# Shaping a minibinder for an Actinomyces PF08786 domain protein

The target is a PF08786 domain protein from Actinomyces, possibly one domain of a longer chain.

Target sequence: MRDTINVQLAPGWQTITPDDLPPGMLDAAGDTVRYVAAAVPATPAYAPNLVAVRTTLDPDENPEETLFNSARLMADSIPGMRMIDEFPAAGSPEGRHLRSGIYILDDQALTVFQVAWVDQADDGIHLWTVTFTCTTREFGTVSEQFLAMSDTLEVAA

Starting 84-residue minibinder: EILTEDDFDNYKLIRYGDRVFLQPVVDDEDVESEEELEDYPAFIGRPIEKKGGKVIYKGFVYDPEKNTIEEYLVELDEEDEEDN

A model of the two together, with the target as the first chain:
Amino acid sequence: MRDTINVQLAPGWQTITPDDLPPGMLDAAGDTVRYVAAAVPATPAYAPNLVAVRTTLDPDENPEETLFNSARLMADSIPGMRMIDEFPAAGSPEGRHLRSGIYILDDQALTVFQVAWVDQADDGIHLWTVTFTCTTREFGTVSEQFLAMSDTLEVAA
Amino acid sequence: EILTEDDFDNYKLIRYGDRVFLQPVVDDEDVESEEELEDYPAFIGRPIEKKGGKVIYKGFVYDPEKNTIEEYLVELDEEDEEDN
């Protein structure tokens, strides 16, 4: 049942429900994407967005090691991604891990901010990965929203 | 090569926690849209060293003319980093 995210969205952000996503926007692994939100852009070509993904650990995977290694997975998942920073979230009871990176998509730079943690549920151990993305030019103003929203993330039914 | 503020003409220094962002200055007389803003370089980085009233940031510059991301070190004055 712990299969989605509650978050207090920043002003101008809205939840994107599955019915509002174009069919086929997500591949056959769409069951790993559990929550999506986006800002309504006034002017930029790329809307700031939040995507929450849940993956289930194999029984023989170490949760702490998986969490630390997941930062490399972020860097490896997108061609040309460059890691800027990675650090533990202060005061997090789950030991949440924060990271940021930059990459180019279609002649514009995008900056990602990612929050990851492990959640123990009745049906297994799950890695939650919430990725906030905006253009690199907007990161100086939008990053405060990302941090504020990230502090409100909780797993929900 | 270590860059300084002189290497970033027409920028605004934004500090967020430990991070620094050099955002191009938008002059309303010179720029009509955010699409034009995409033509100016931007830097994002994190602090890696402090000494002698200076902070060295390691980060990346996006060059929109070349559509490239290149790693740089940027040295800035430490006292701009604190809100006293």
């Amino acid at each position: 049942m712990r299969d989605t995210i509650n978050v207090q969205l920043a002003p101008g952000w809205q939840t994107i429900t599955p019915d509002d996503l174009p069919p086929g926007m997500l591949d056959a692994a769409g069951d790993t994407v559990r929550y999506v939100a986006a800002a309504v852009p006034a002017t930029p070509a790329y809307a700031p967005n939040l995507v929450a993904v849940r993956t289930t650990l194999d029984p023989d995977e170490n949760p702490e090691e998986t969490l630390f290694n997941s930062a490399r997975l972020m860097a490896d998942s997108i061609p040309g991604m460059r890691m800027i920073d990675e650090f533990p979230a202060a005061g997090s009871p789950e030991g949440r891990h924060l990271r940021s990176g930059i990459y180019i998509l279609d002649d514009q730079a995008l900056t990602v901010f990612q929050v990851a943690w492990v959640d123990q549920a009745d049906d297994g151990i799950h890695l939650w990965t919430v990725t906030f993305t905006c253009t690199t030019r907007e990161f100086g103003t939008v990053s405060e929203q990302f941090l504020a929203m990230s502090d409100t993330l909780e797993v929900a039914a | 090569e270590i860059l300084t503020e002189d290497d970033f003409d027409n920028y605004k220094l934004i500090r967020y926690g430990d991070r620094v962002f050099l955002q191009p200055v938008v002059d309303d007389e010179d720029v009509e849209s955010e699409e034009e803003l995409e033509d100016y370089p931007a830097f994002i980085g994190r602090p890696i060293e402090k000494k002698g009233g200076k902070v060295i940031y390691k980060g990346f510059v996006y060059d929109p003319e070349k559509n490239t991301i290149e790693e740089y070190l940027v040295e800035l004055d430490e006292e701009d980093e604190e809100d006293n």

The target's site spans a sheet and a neighbouring helical stretch. Its strands present nonpolar Ile84, Ile102 and Ile104 alongside charged Arg82 and Asp85, with Asp107 on a loop. The helical part includes Thr136, Arg137, Phe139, Gly140 and Ser143.

Every structure and effect on binding here is a computed estimate, presumably sensible but never measured.

## Candidate 1: N67F

Problem: What does N67F, in the binder's fifth strand, do to the starting design?

Solution: Predicted binding is weaker. Binder Asn67 rests against target Ile104 and hydrogen-bonds to Asp107. A phenylalanine side chain cannot make that bond, a possible cause, though the variant's position is too uncertain to read new contacts.

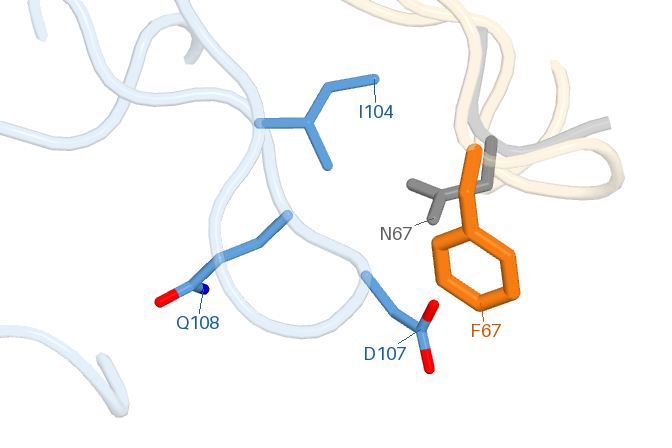
N67F overlaid on the earlier pose, with the old side chain gray, the new one orange, and target Ile104, Asp107 and Gln108 blue. Only one of the repeated predictions is pictured each time, with dashes for its possible hydrogen bonds; only those that persist from model to model count as bonds in the text.

## Candidate 2: F60D

Problem: How does F60D fare in the binder's fourth strand?

Solution: Computed binding goes down. Binder Phe60 covers target Arg82, Ile84 and Ile102. The variant cannot be placed reliably, but a small, charged aspartate is probably a poor partner for two isoleucines.

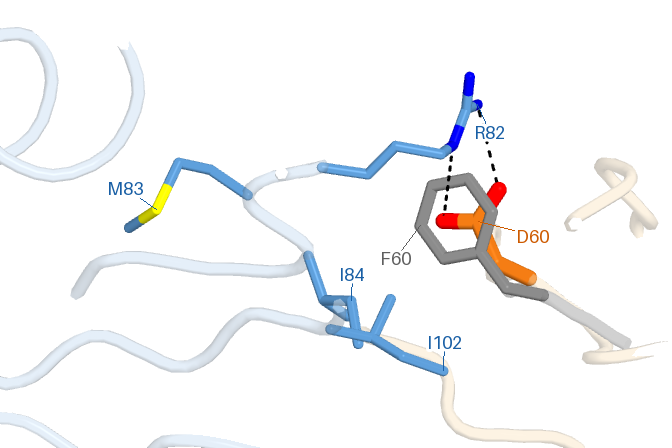
F60D beside target Arg82, Met83, Ile84 and Ile102.

## Candidate 3: I69T

Problem: What follows from I69T in the binder's fifth strand?

Solution: Predicted affinity falls sharply, and the starting design remains the running best. Binder Ile69 lies against target Ile102, Tyr103 and Ile104. Threonine is also branched but smaller and polar, so it may cover this patch poorly. No dependable pose is available to check this.

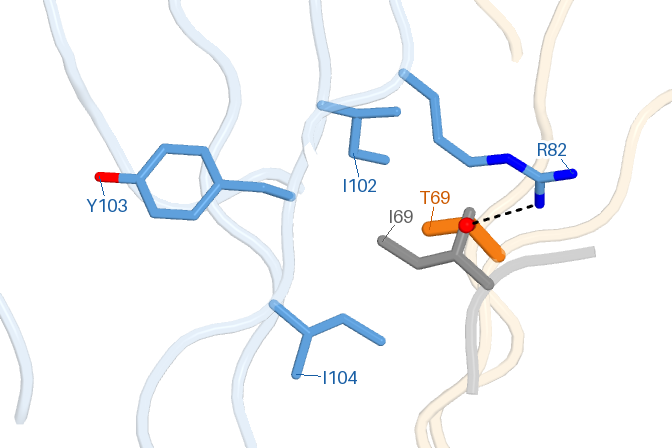
I69T with target Ile102, Tyr103 and Ile104.

## Candidate 4: A42L

Problem: What is the effect of A42L in the binder's third strand?

Solution: The substitution is predicted to be helpful and joins the running best. Binder Ala42 only grazes target Arg137, whereas leucine reaches both Thr136 and Arg137, plausibly filling spare room. Binder Asn67 also gains a hydrogen bond to the target's Asp106 backbone.

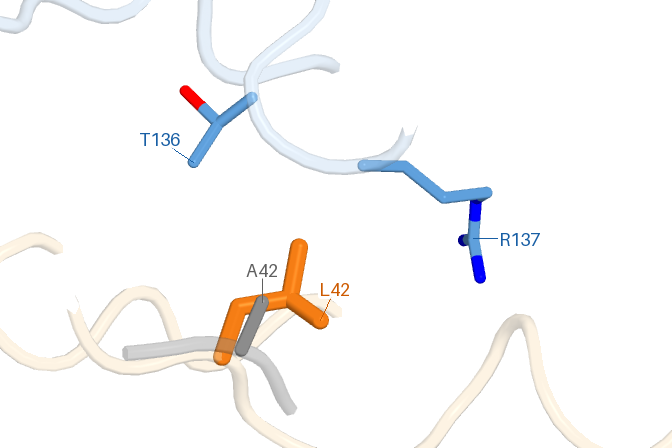
A42L next to target Thr136 and Arg137.

## Candidate 5: Y16F

Problem: Does Y16F, which removes a hydroxyl from the binder's first strand, matter?

Solution: Predicted binding is essentially unchanged, so tyrosine stays. Binder Tyr16 touches target Ser143 and Leu147, and phenylalanine adds Phe113 and Phe139. The hydroxyl seems dispensable, and the added contacts bring no evident benefit.

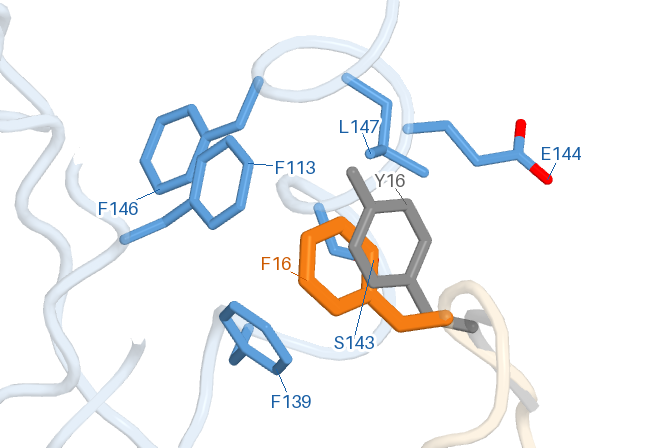
Y16F among target Phe113, Phe139, Ser143 and Leu147.

## Candidate 6: F21D

Problem: What happens with F21D in the binder's second strand?

Solution: It is predicted to be harmless, but is not kept. Binder Phe21 leans on target Phe139, which aspartate hardly reaches. Either the ring contributes little, or a new contact between binder Gln23 and target Arg137 compensates.

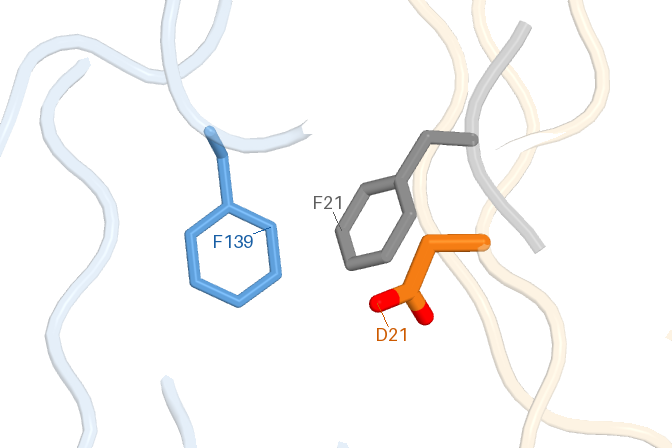
F21D near target Phe139.

## Candidate 7: Y16R

Problem: How does the binder respond to Y16R in its first strand?

Solution: Predicted binding is reduced. Binder Tyr16's packing against target Ser143 and Leu147 gives way to an arginine hydrogen bond with the Gly140 backbone. Charge probably suits this partly nonpolar surface poorly. Contacts shift elsewhere too, with binder Gln23 and Asn67 losing hydrogen bonds to the target backbone.

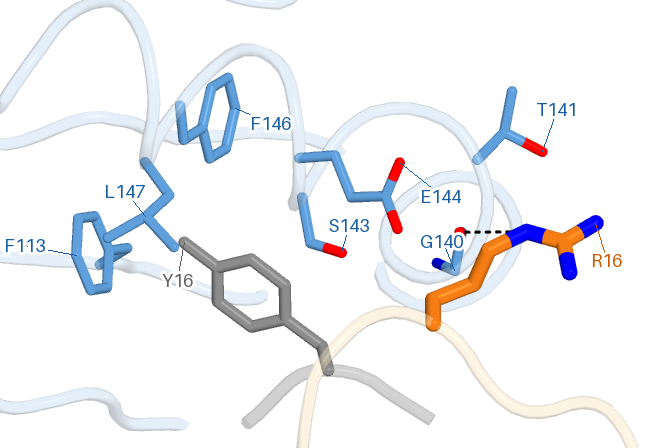
Y16R with target Gly140, Ser143 and Leu147.

## Candidate 8: I44E

Problem: What does I44E do in the binder's third strand?

Solution: Predicted affinity falls. Binder Ile44 touches both target Ile84 in the sheet and Phe139 in the helical part. Glutamate keeps the Ile84 contact and hydrogen-bonds to target Thr111, but loses Phe139. The bond likely cannot repay the cost of placing a charge among nonpolar groups.

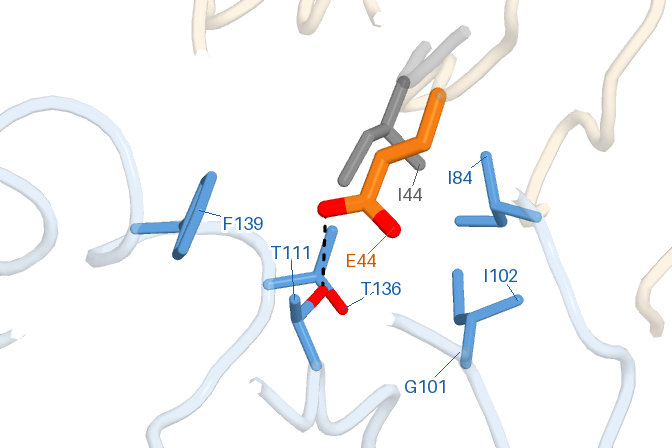
I44E amid target Ile84, Thr111 and Phe139.

## Candidate 9: I14K

Problem: Does I14K, in the binder's first strand, make a difference?

Solution: Computed binding stays about level, and isoleucine is retained. Binder Ile14 sits against target Gly140, while lysine finds no lasting partner, suggesting that this contact matters little.

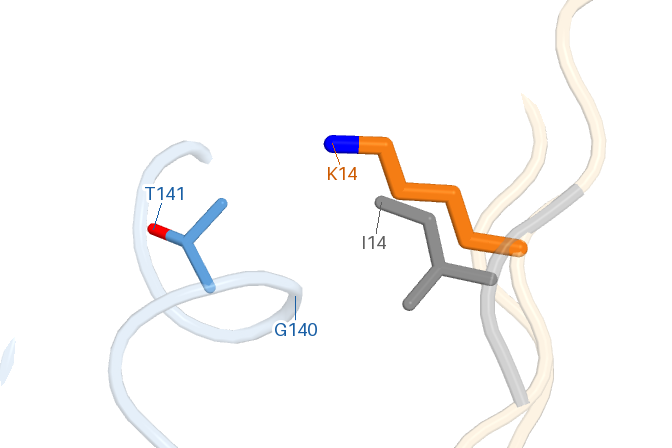
I14K beside target Gly140 and Thr141.

## Candidate 10: E38L

Problem: What comes of E38L in the binder's first helix?

Solution: Predicted affinity holds roughly steady, so the running best stands. Binder Glu38 hydrogen-bonds through its backbone to target Arg137. Leucine preserves that bond, which may explain the tolerance, and adds packing against Arg137 to no clear advantage.

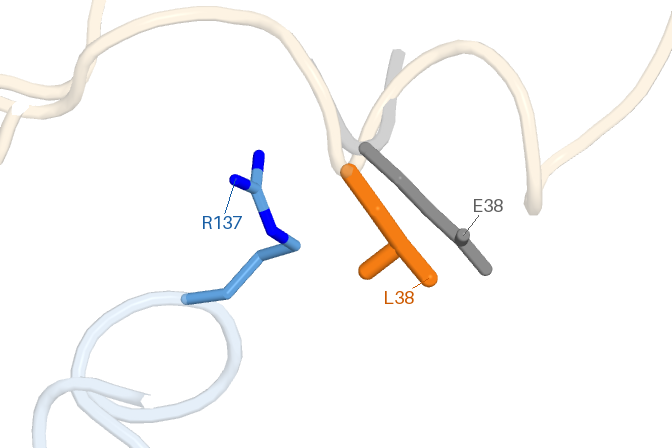
E38L alongside target Arg137.

## Candidate 11: Y62H

Problem: How does Y62H play out in the binder's fourth strand?

Solution: The substitution is predicted to be harmful. Binder Tyr62 spans target Ile104, Gln108 and Ala109 and hydrogen-bonds to the Asp107 backbone. Histidine retains only Ile104 and Ala109, presumably because it lacks tyrosine's reach.

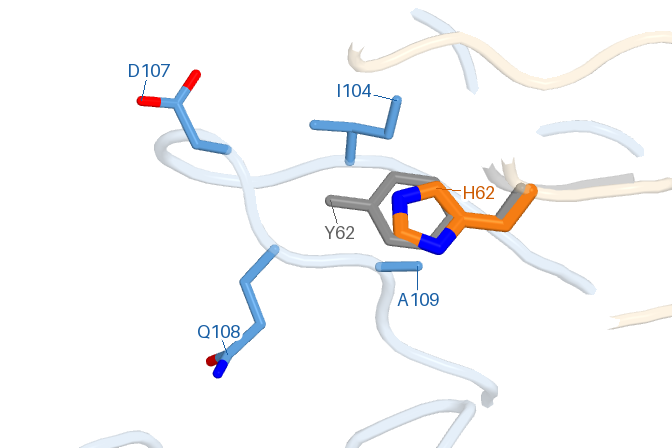
Y62H with target Ile104, Asp107, Gln108 and Ala109.

## Candidate 12: F21I

Problem: What happens with F21I in the binder's second strand?

Solution: Computed binding goes up, and Ile21 joins Leu42 in the running best. Old and new side chains both meet target Phe139, and binder Glu38 and Asn67 each lose a hydrogen bond, so the contacts do not explain the gain. Isoleucine's preference for strands may contribute.

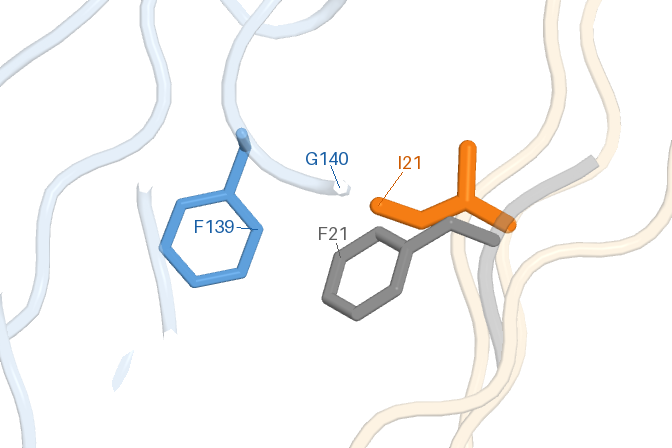
F21I near target Phe139 and Gly140.

## Candidate 13: Y16I

Problem: What is the effect of Y16I in the binder's first strand?

Solution: Predicted binding is stronger, and the substitution is carried forward. With Ile21 present, binder Tyr16 contacts target Phe139, while isoleucine touches both Phe139 and Ser143. Binder Arg19 also trades contact with target Phe87 for a hydrogen bond to Ser100. Given the phenylalanine and arginine results, a compact nonpolar shape seems to fit best.

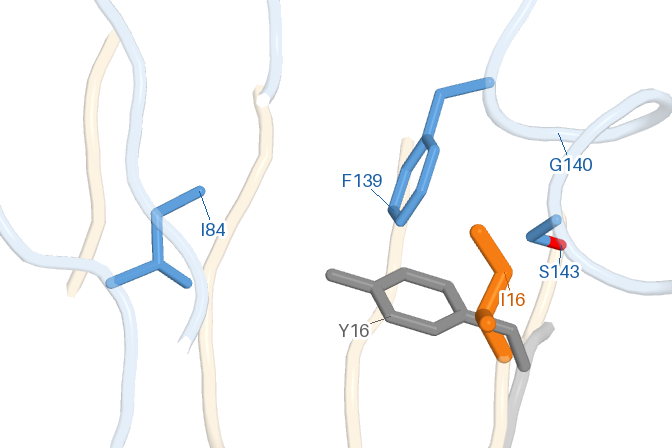
Y16I among target Ile84, Phe139, Gly140 and Ser143.

## Candidate 14: L42P

Problem: How does L42P fare in the binder's third strand?

Solution: Predicted binding is greatly reduced. Like leucine, proline touches target Thr136 and Arg137, but binder Ile16 loses its hold on target Phe139 and Ser143. Proline restricts the backbone and lacks an amide hydrogen, so it may distort the binder's sheet.

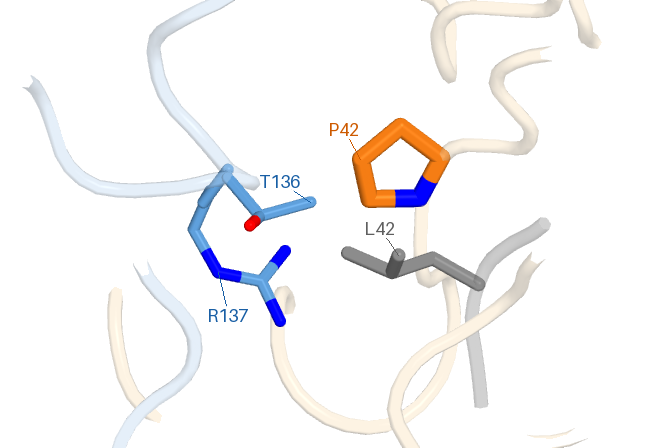
L42P next to target Thr136 and Arg137.

## Candidate 15: N67R

Problem: What follows from N67R in the binder's fifth strand?

Solution: Computed binding goes down steeply. Arginine forms a salt bridge with target Asp107 in place of asparagine's hydrogen bond, but loses the contact with Ile104. Together with N67F, this suggests that bulky side chains fit poorly here, even with a complementary charge.

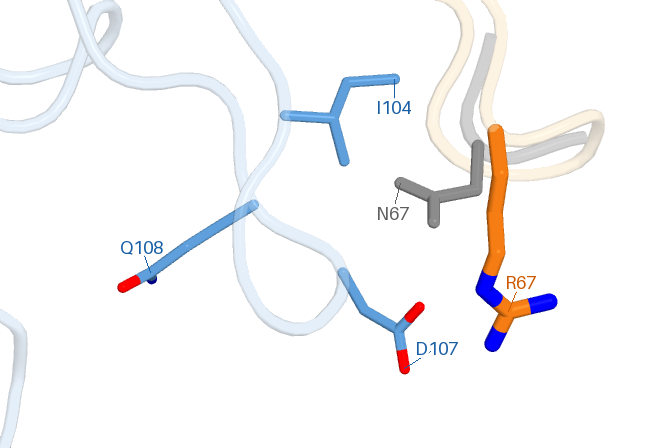
N67R beside target Ile104, Asp107 and Gln108.

## Candidate 16: F60D

Problem: What does F60D do in the fourth strand now that the binder carries Y16I/F21I/A42L?

Solution: Predicted binding is far weaker. Aspartate still touches target Arg82 and Ile102 but loses phenylalanine's contact with Ile84. Binder Asp60 and Glu71 both gain salt bridges to target Arg82, which apparently cannot replace the ring's nonpolar cover.

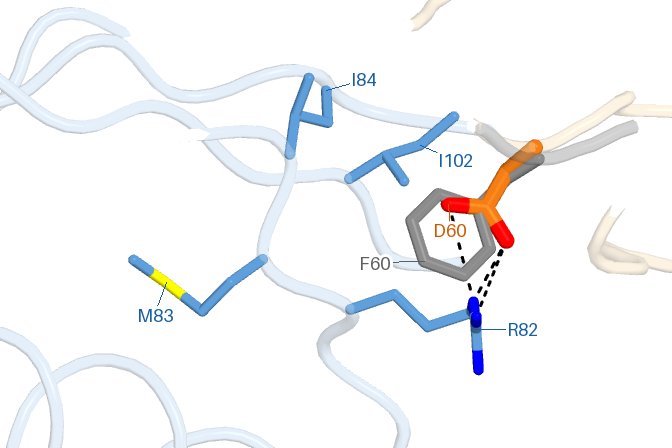
F60D with target Arg82, Met83, Ile84 and Ile102.

## What this target wants

The best design overall carries Y16I/F21I/A42L. Its predicted binding is far stronger than the starting design's, and its interface is modelled with confidence.

Final sequence: EILTEDDFDNYKLIRIGDRVILQPVVDDEDVESEEELEDYPLFIGRPIEKKGGKVIYKGFVYDPEKNTIEEYLVELDEEDEEDN

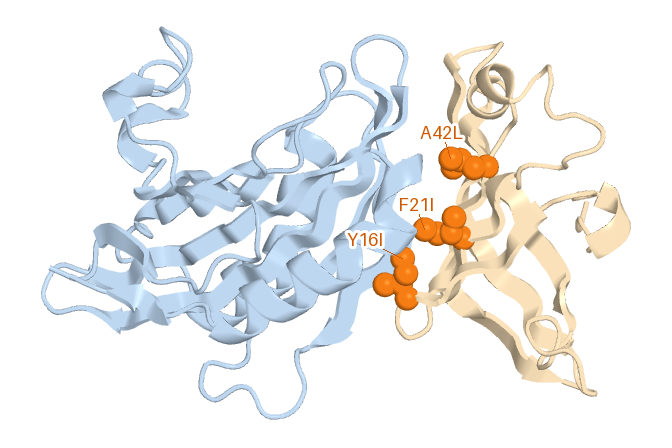
The final complex, with the target pale blue, the binder pale orange and the Y16I/F21I/A42L side chains as orange spheres.

The predictions favor nonpolar cover for the isoleucines of the target's sheet, supplied by binder Ile44, Phe60 and Ile69. Near target Asp107, they favor binder Tyr62 and Asn67, which combine packing with hydrogen bonds. Binder Arg19 and Arg46 contact target Asp85, though neither position is varied here.

Against the helical part, the predictions favor aliphatic side chains: binder Leu42 on target Thr136 and Arg137, and binder Ile16 and Ile21 on target Phe139. Binder positions 14 and 38 tolerate the substitutions tried.

They disfavor aspartate at binder position 60, glutamate at 44, arginine at 16, threonine at 69, histidine at 62, bulk at 67 and proline at 42. In these models, a new salt bridge or hydrogen bond generally fails to make up for lost nonpolar packing at the substituted position.